# Side-chain swaps in a nanobody against a PilZ domain-containing protein

The target is a PilZ domain-containing protein from Methylobacteriaceae, possibly just one domain of it: MAGYRDLFLQDAFKVGLISSSGIRNDIGCLIWDETPDGVDVEVGPDVVVPDSVRLFIGCMKIDCRCAVVEREGCRLHLAFVR

The starting binder is a 122-residue nanobody: QVQLVESGGGMVQPGGSLRLSCAASGFTFSSYPMSWVRRAPGKGPEWVSTISADGIFPYYADSVKGRFTISRDNAKNTLYLQMNSLKPEDTALYYCARVDIIYGPNVISFHWGQGTQVTVSS

In silico complex, binder last:
Amino acid sequence: MAGYRDLFLQDAFKVGLISSSGIRNDIGCLIWDETPDGVDVEVGPDVVVPDSVRLFIGCMKIDCRCAVVEREGCRLHLAFVR
Amino acid sequence: QVQLVESGGGMVQPGGSLRLSCAASGFTFSSYPMSWVRRAPGKGPEWVSTISADGIFPYYADSVKGRFTISRDNAKNTLYLQMNSLKPEDTALYYCARVDIIYGPNVISFHWGQGTQVTVSS
Repeated sequence: MAGYRDLFLQDAFKVGLISSSGIRNDIGCLIWDETPDGVDVEVGPDVVVPDSVRLFIGCMKIDCRCAVVEREGCRLHLAFVR
Repeated sequence: QVQLVESGGGMVQPGGSLRLSCAASGFTFSSYPMSWVRRAPGKGPEWVSTISADGIFPYYADSVKGRFTISRDNAKNTLYLQMNSLKPEDTALYYCARVDIIYGPNVISFHWGQGTQVTVSS
């Protein structure tokens, strides 16, 4: 029973993708909270997220530029940029 | 070596309470979100609750909102689930799960403990 992965639970989570011109692959994230001005997300350990990124959240139809305005461990606050 | 050890299960009457614990070792506990998942007899796994790595954002399945409280103590490497107002439908094997955020076709993956049995019956 102990072990890696169980895909049936992924629908319980709101997920997003973070991209930037300075990274080769998108960075996966969990979306914890959303406001009109931004989102609180979590990324994996040892992931480096630039200060300016693009955020895609398919289920919320979000595809926009963001600034990382707060970093607390693996949790980031992303502010939407016009 | 990732280890997750659940405890605190048992038998209770409807309306009763239990507090589950999960002792984590072999990884940096504070760097990972954690979940509780349950498997009732004859059913597939059901997500119960998740908490962010720093403990700021708890989330719950609708079936347990207002009755269950997830928490964590990152100094003690321990995850908790306070279960109140228990119902017979809460009977299940409860698993502690570490949430891994990865890129690829599966953004999320899990490491599971062995589970602790909760039985709610009169």

The site has a helical part, where target F8, L9 and A12 form a hydrophobic patch with the loop residue F13, and a sheet carrying target G28, C29, L30 and W32 beside the charged D33, D40, E42 and R75. The nanobody meets the helix largely with its framework and surrounds target W32 with CDR2, while CDR3 spans both parts. Numbering is sequential along each chain and follows no antibody scheme.

Every structure and binding outcome here is computed, and none is measured. Each step makes one swap in the baseline, the best design so far.

## Step 1: P33A

The P33A mutant is predicted to bind about as well as the baseline, so proline stays. In CDR1, the proline rests against target L30, W32 and E42. Alanine keeps only the W32 packing but adds a hydrogen bond from its backbone to E42, which may make for an even trade.

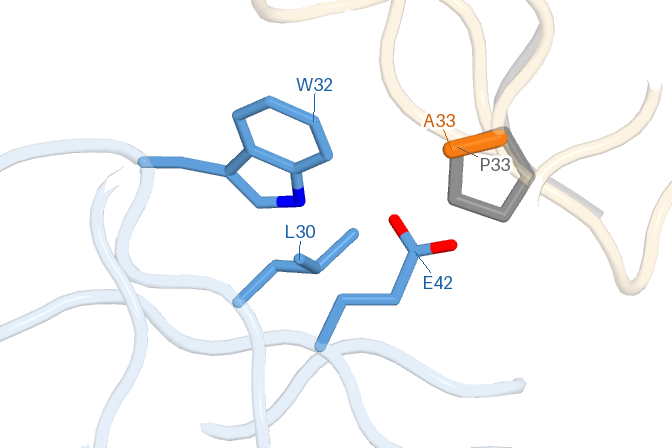
P33A beside target L30, W32 and E42, with the old side chain gray, the new one orange and target residues blue. In every panel, a dashed line is a polar contact in that particular model; only those that persist from model to model count as bonds in the text.

## Step 2: Y59M

Y59M: no real change in predicted binding, and the baseline stands. This CDR2 tyrosine lies against target W32 and hydrogen-bonds to its backbone. Methionine keeps the packing without the bond, suggesting that the bond adds little.

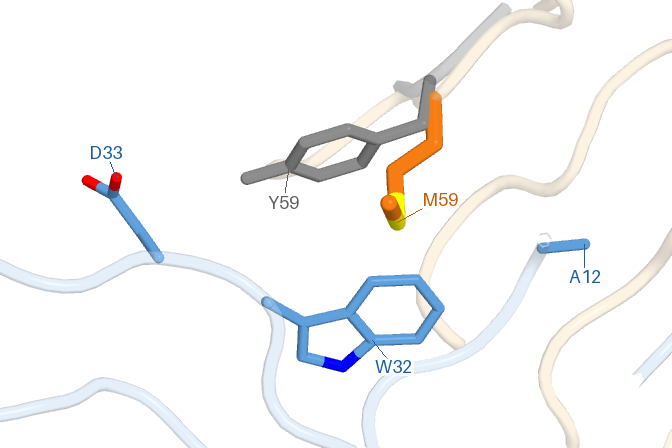
Y59M with target A12, W32 and D33.

## Step 3: F57Y

The F57Y variant is expected to gain affinity and becomes the baseline. Either ring at this CDR2 position contacts target W32, D33, D40 and R75, but tyrosine adds a hydrogen bond to D40. Its hydroxyl probably suits this charged patch by giving the carboxylate a partner while the aromatic packing is preserved.

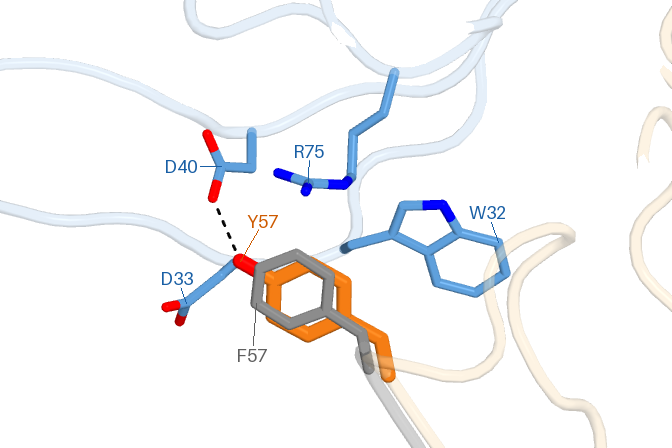
F57Y among target W32, D33, D40 and R75.

## Step 4: S35V

The S35V mutant is modelled as binding more tightly than the baseline, and the swap is carried forward. Serine at this CDR1 position only grazes target F13, whereas valine packs against it. A small hydrophobic side chain is plausibly a better neighbour for that ring than a hydroxyl. Binder W47 also picks up target L9, and binder N106 reaches target Q10.

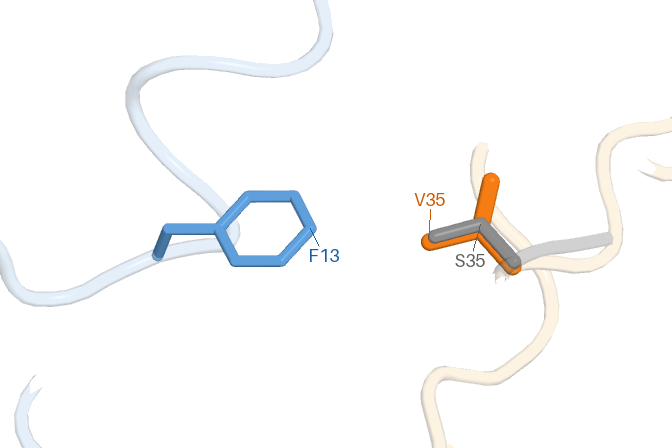
S35V next to target F13.

## Step 5: I101S

I101S: a far worse binder by prediction, so isoleucine stays. From CDR3, it reaches across target G28, C29, L30, E42 and V43. Serine holds no lasting contact, the nanobody shifts on the site, and binder V107 loses target V15 and G28. The isoleucine looks like a hydrophobic anchor for the loop.

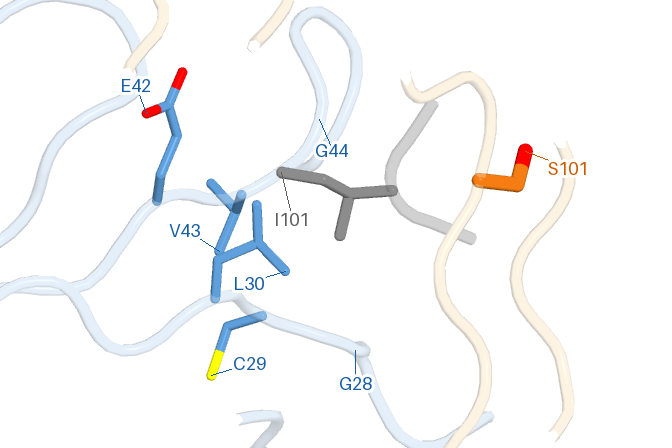
I101S with target G28, C29, L30, E42, V43 and G44.

## Step 6: I101V

The I101V variant is predicted to lose affinity and is set aside. Valine still covers target G28, C29 and L30 but, one carbon shorter, misses E42 and V43. The penalty is smaller than with serine, suggesting that the position needs reach as well as hydrophobicity.

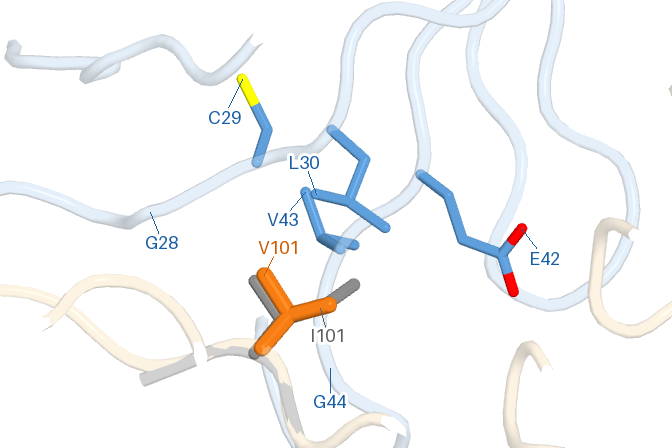
I101V facing target G28 to L30 and E42 to G44.

## Step 7: Y57R

The Y57R mutant is expected to bind far more weakly than the baseline, which keeps its tyrosine. Arginine retains the contact with target W32 and forms salt bridges to D33 and D40, but brings its positive charge close to target R75. That repulsion and the loss of the ring's broad packing probably outweigh the new ion pairs.

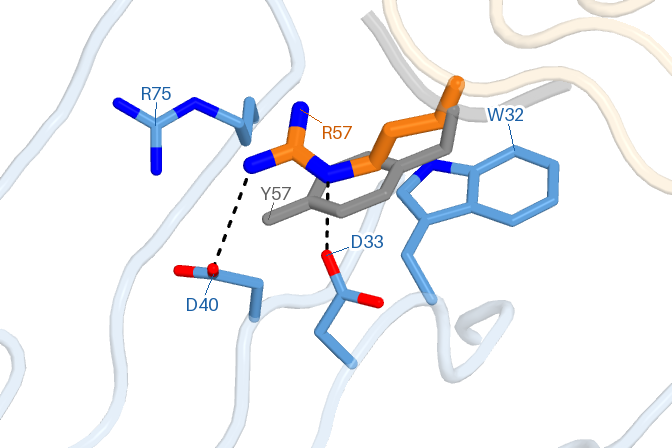
Y57R among target W32, D33, D40 and R75.

## Step 8: I102N

I102N: a better predicted binder, and the new baseline. The CDR3 isoleucine hardly reaches target G28, whereas asparagine makes a backbone-to-backbone hydrogen bond with it. Binder G104 forms another with target D26, binder Y103 moves from target D26 to I27, and binder V107 gains target C29, although the loop lets go of target Q10. Since both new bonds use main-chain atoms, asparagine may act indirectly, letting the loop settle along the target strand.

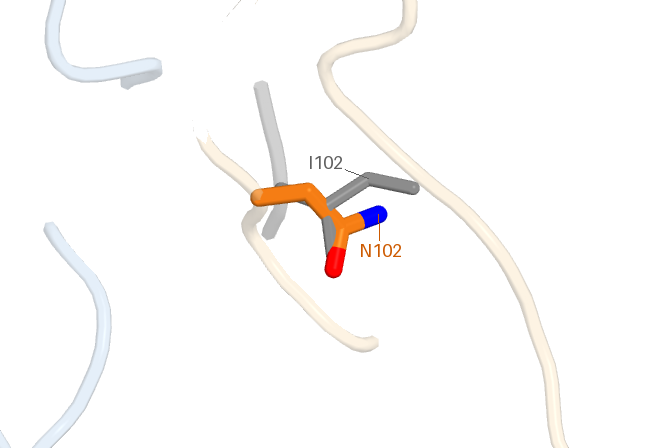
I102N, with no target residue near enough to be drawn.

## Step 9: P33G

The P33G variant is computed to lose a great deal of affinity and is dropped. Like alanine, glycine hydrogen-bonds through its backbone to target E42, but it has no side chain to set against target W32. The bond between binder G104 and target D26 also disappears. Alanine was tolerated in an earlier baseline, so the missing packing and a more flexible CDR1 are likely causes.

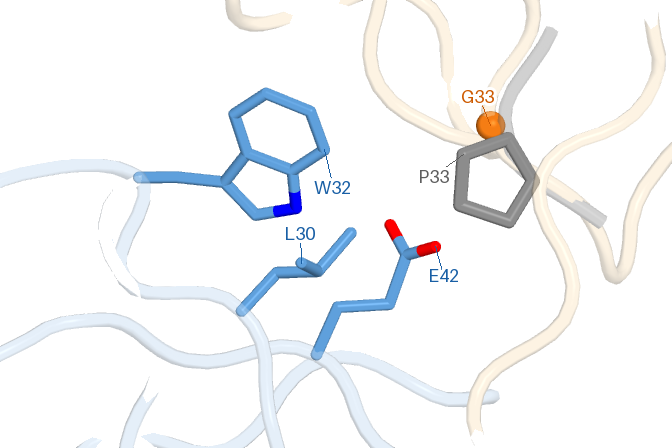
P33G beside target L30, W32 and E42.

## Step 10: I108L

The I108L mutant is predicted to bind much as the baseline does and is not adopted. Both isomers at this CDR3 position contact target F13 and L30. Leucine adds target V15, with small gains and losses elsewhere. Hydrophobic bulk seems to matter more here than where the side chain branches.

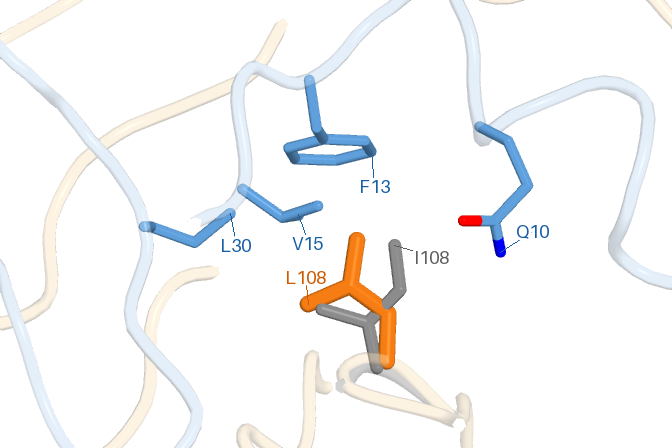
I108L with target Q10, F13, V15 and L30.

## Step 11: I51V

I51V: essentially no change in computed binding, so isoleucine remains. This CDR2 residue only brushes target W32, and valine makes no persistent contact. There was apparently little to lose.

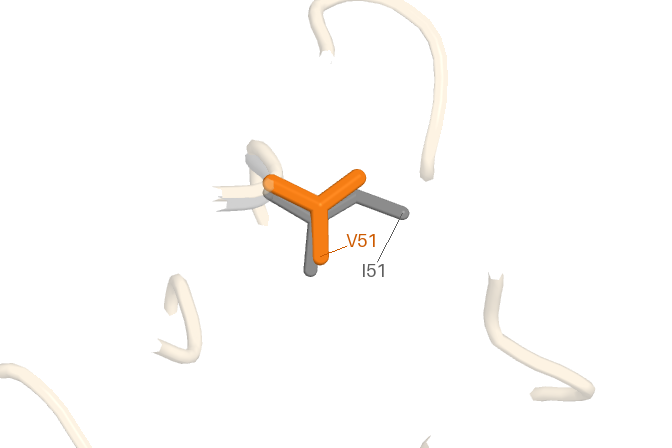
I51V, with no target residue close enough to show.

## Step 12: F110D

The F110D variant is expected to lose affinity sharply and is discarded. Near the end of CDR3, the phenylalanine sits against target D6, L9 and F13. Aspartate keeps none of these contacts, and a short, charged side chain is presumably a poor match for this largely hydrophobic patch. The disturbance extends along the loop, which loses its backbone bonds to target G28 and D26.

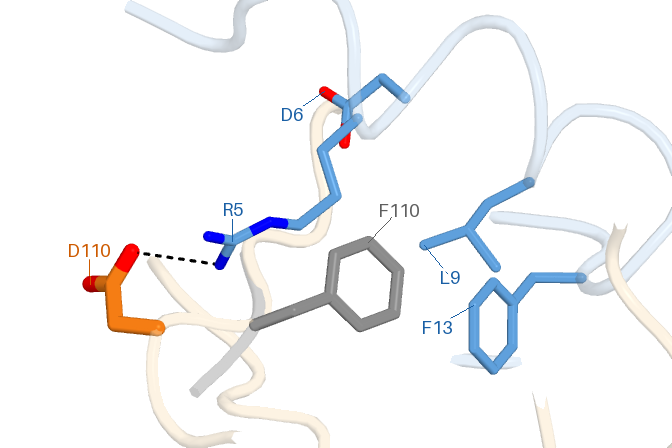
F110D near target R5, D6, L9 and F13.

## Step 13: Y103K

The Y103K mutant is modelled as binding less tightly than the baseline, so tyrosine is kept. Its ring in CDR3 lies on target N25 and I27, while lysine merely skims target D26 and G28. The backbone bonds from binder N102 and G104 are both lost, suggesting that the ring helps hold this stretch against the target.

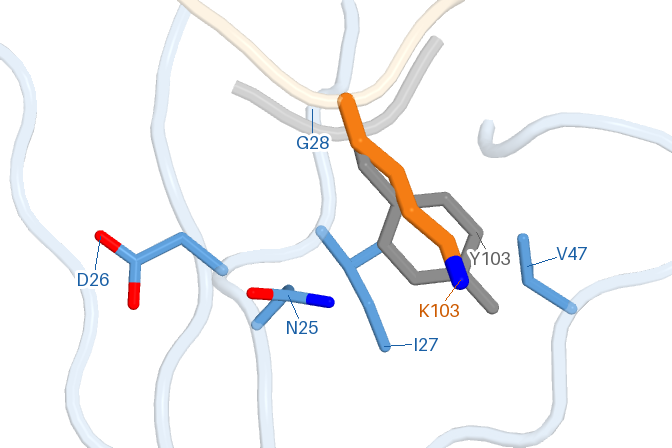
Y103K with target N25 to G28 and V47.

## Step 14: F110W

F110W: a worse binder in the prediction, leaving the baseline unchanged. Tryptophan keeps target L9 and reaches G3, but gives up D6 and F13. It costs less than aspartate, as one might expect of a hydrophobic ring, yet the larger indole apparently cannot sit where phenylalanine does.

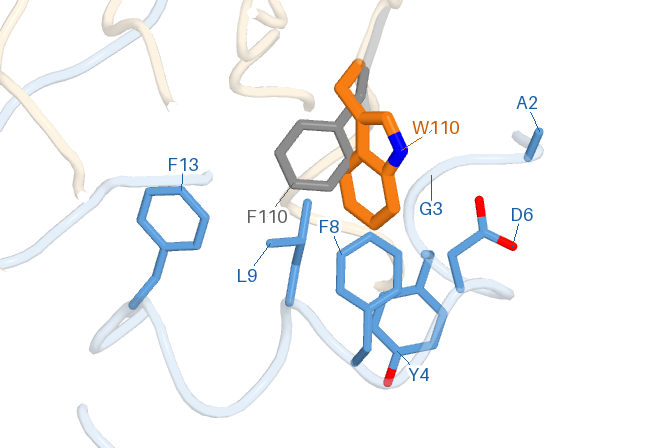
F110W with target residues including G3, D6, L9 and F13.

## Step 15: Y103F

The Y103F variant is predicted to keep roughly the baseline's affinity and is not carried forward. Phenylalanine preserves the contacts with target N25 and I27 and adds D26. Set beside the lysine result, this points to the ring as the useful part and the hydroxyl as dispensable.

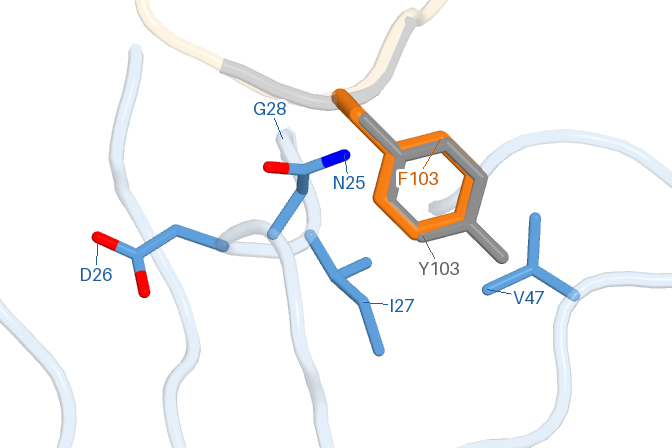
Y103F alongside target N25 to G28 and V47.

## Step 16: P33W

The P33W mutant is expected to bind far less tightly than the baseline, and proline is retained. Tryptophan still contacts target W32 and E42 and extends to R75, but the nanobody moves. Binder S31 and Y32 come off target P45, and binder V37 leaves target F8. Although new contacts form elsewhere, the indole seems too bulky for the original fit.

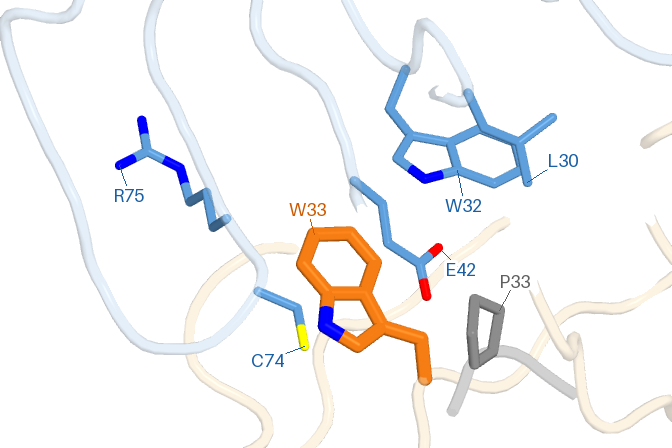
P33W with target L30, W32, E42, C74 and R75.

## The final design

The best design is S35V/F57Y/I102N, predicted to bind far better than the start, with a confidently modelled interface.

Its sequence is: QVQLVESGGGMVQPGGSLRLSCAASGFTFSSYPMVWVRRAPGKGPEWVSTISADGIYPYYADSVKGRFTISRDNAKNTLYLQMNSLKPEDTALYYCARVDINYGPNVISFHWGQGTQVTVSS

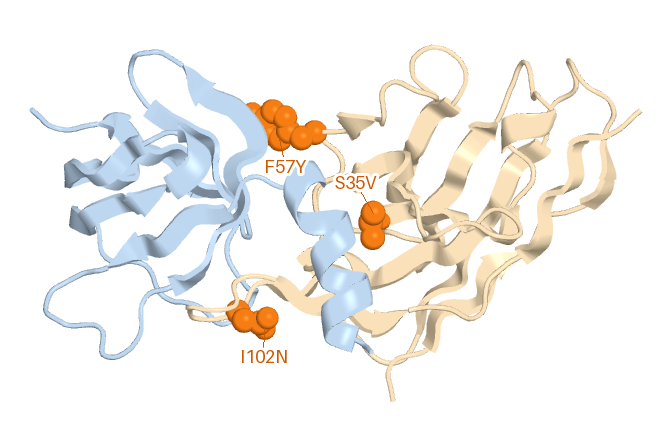
The whole final complex, with the target pale blue, the binder pale orange and the side chains changed by S35V/F57Y/I102N as orange spheres.

## What this target wants

The predictions favor well-fitted hydrophobic side chains in CDR3: isoleucine at binder 101 to span target G28 to L30 and reach E42 and V43, and phenylalanine at binder 110 against target L9 and F13. Binder 108 accepts isoleucine or leucine, and framework V37, W47 and W112 cover the target helix. Valine is preferred to serine at binder 35, although its packing on target F13 is not a clear feature of the final model.

Around target W32, they favor tyrosine at binder 57, combining ring packing with a hydrogen bond to target D40. Binder 33 needs a compact side chain, proline or alanine, and binder 59 takes tyrosine or methionine. Along target N25 to G28, they favor backbone pairing, seen with asparagine at binder 102 and an aromatic ring at 103.

The binder changes predicted to cost affinity are a shorter or polar residue at 101, aspartate or tryptophan at 110, glycine or tryptophan at 33, lysine at 103, and arginine at 57, where the target's two aspartates sit beside its own R75.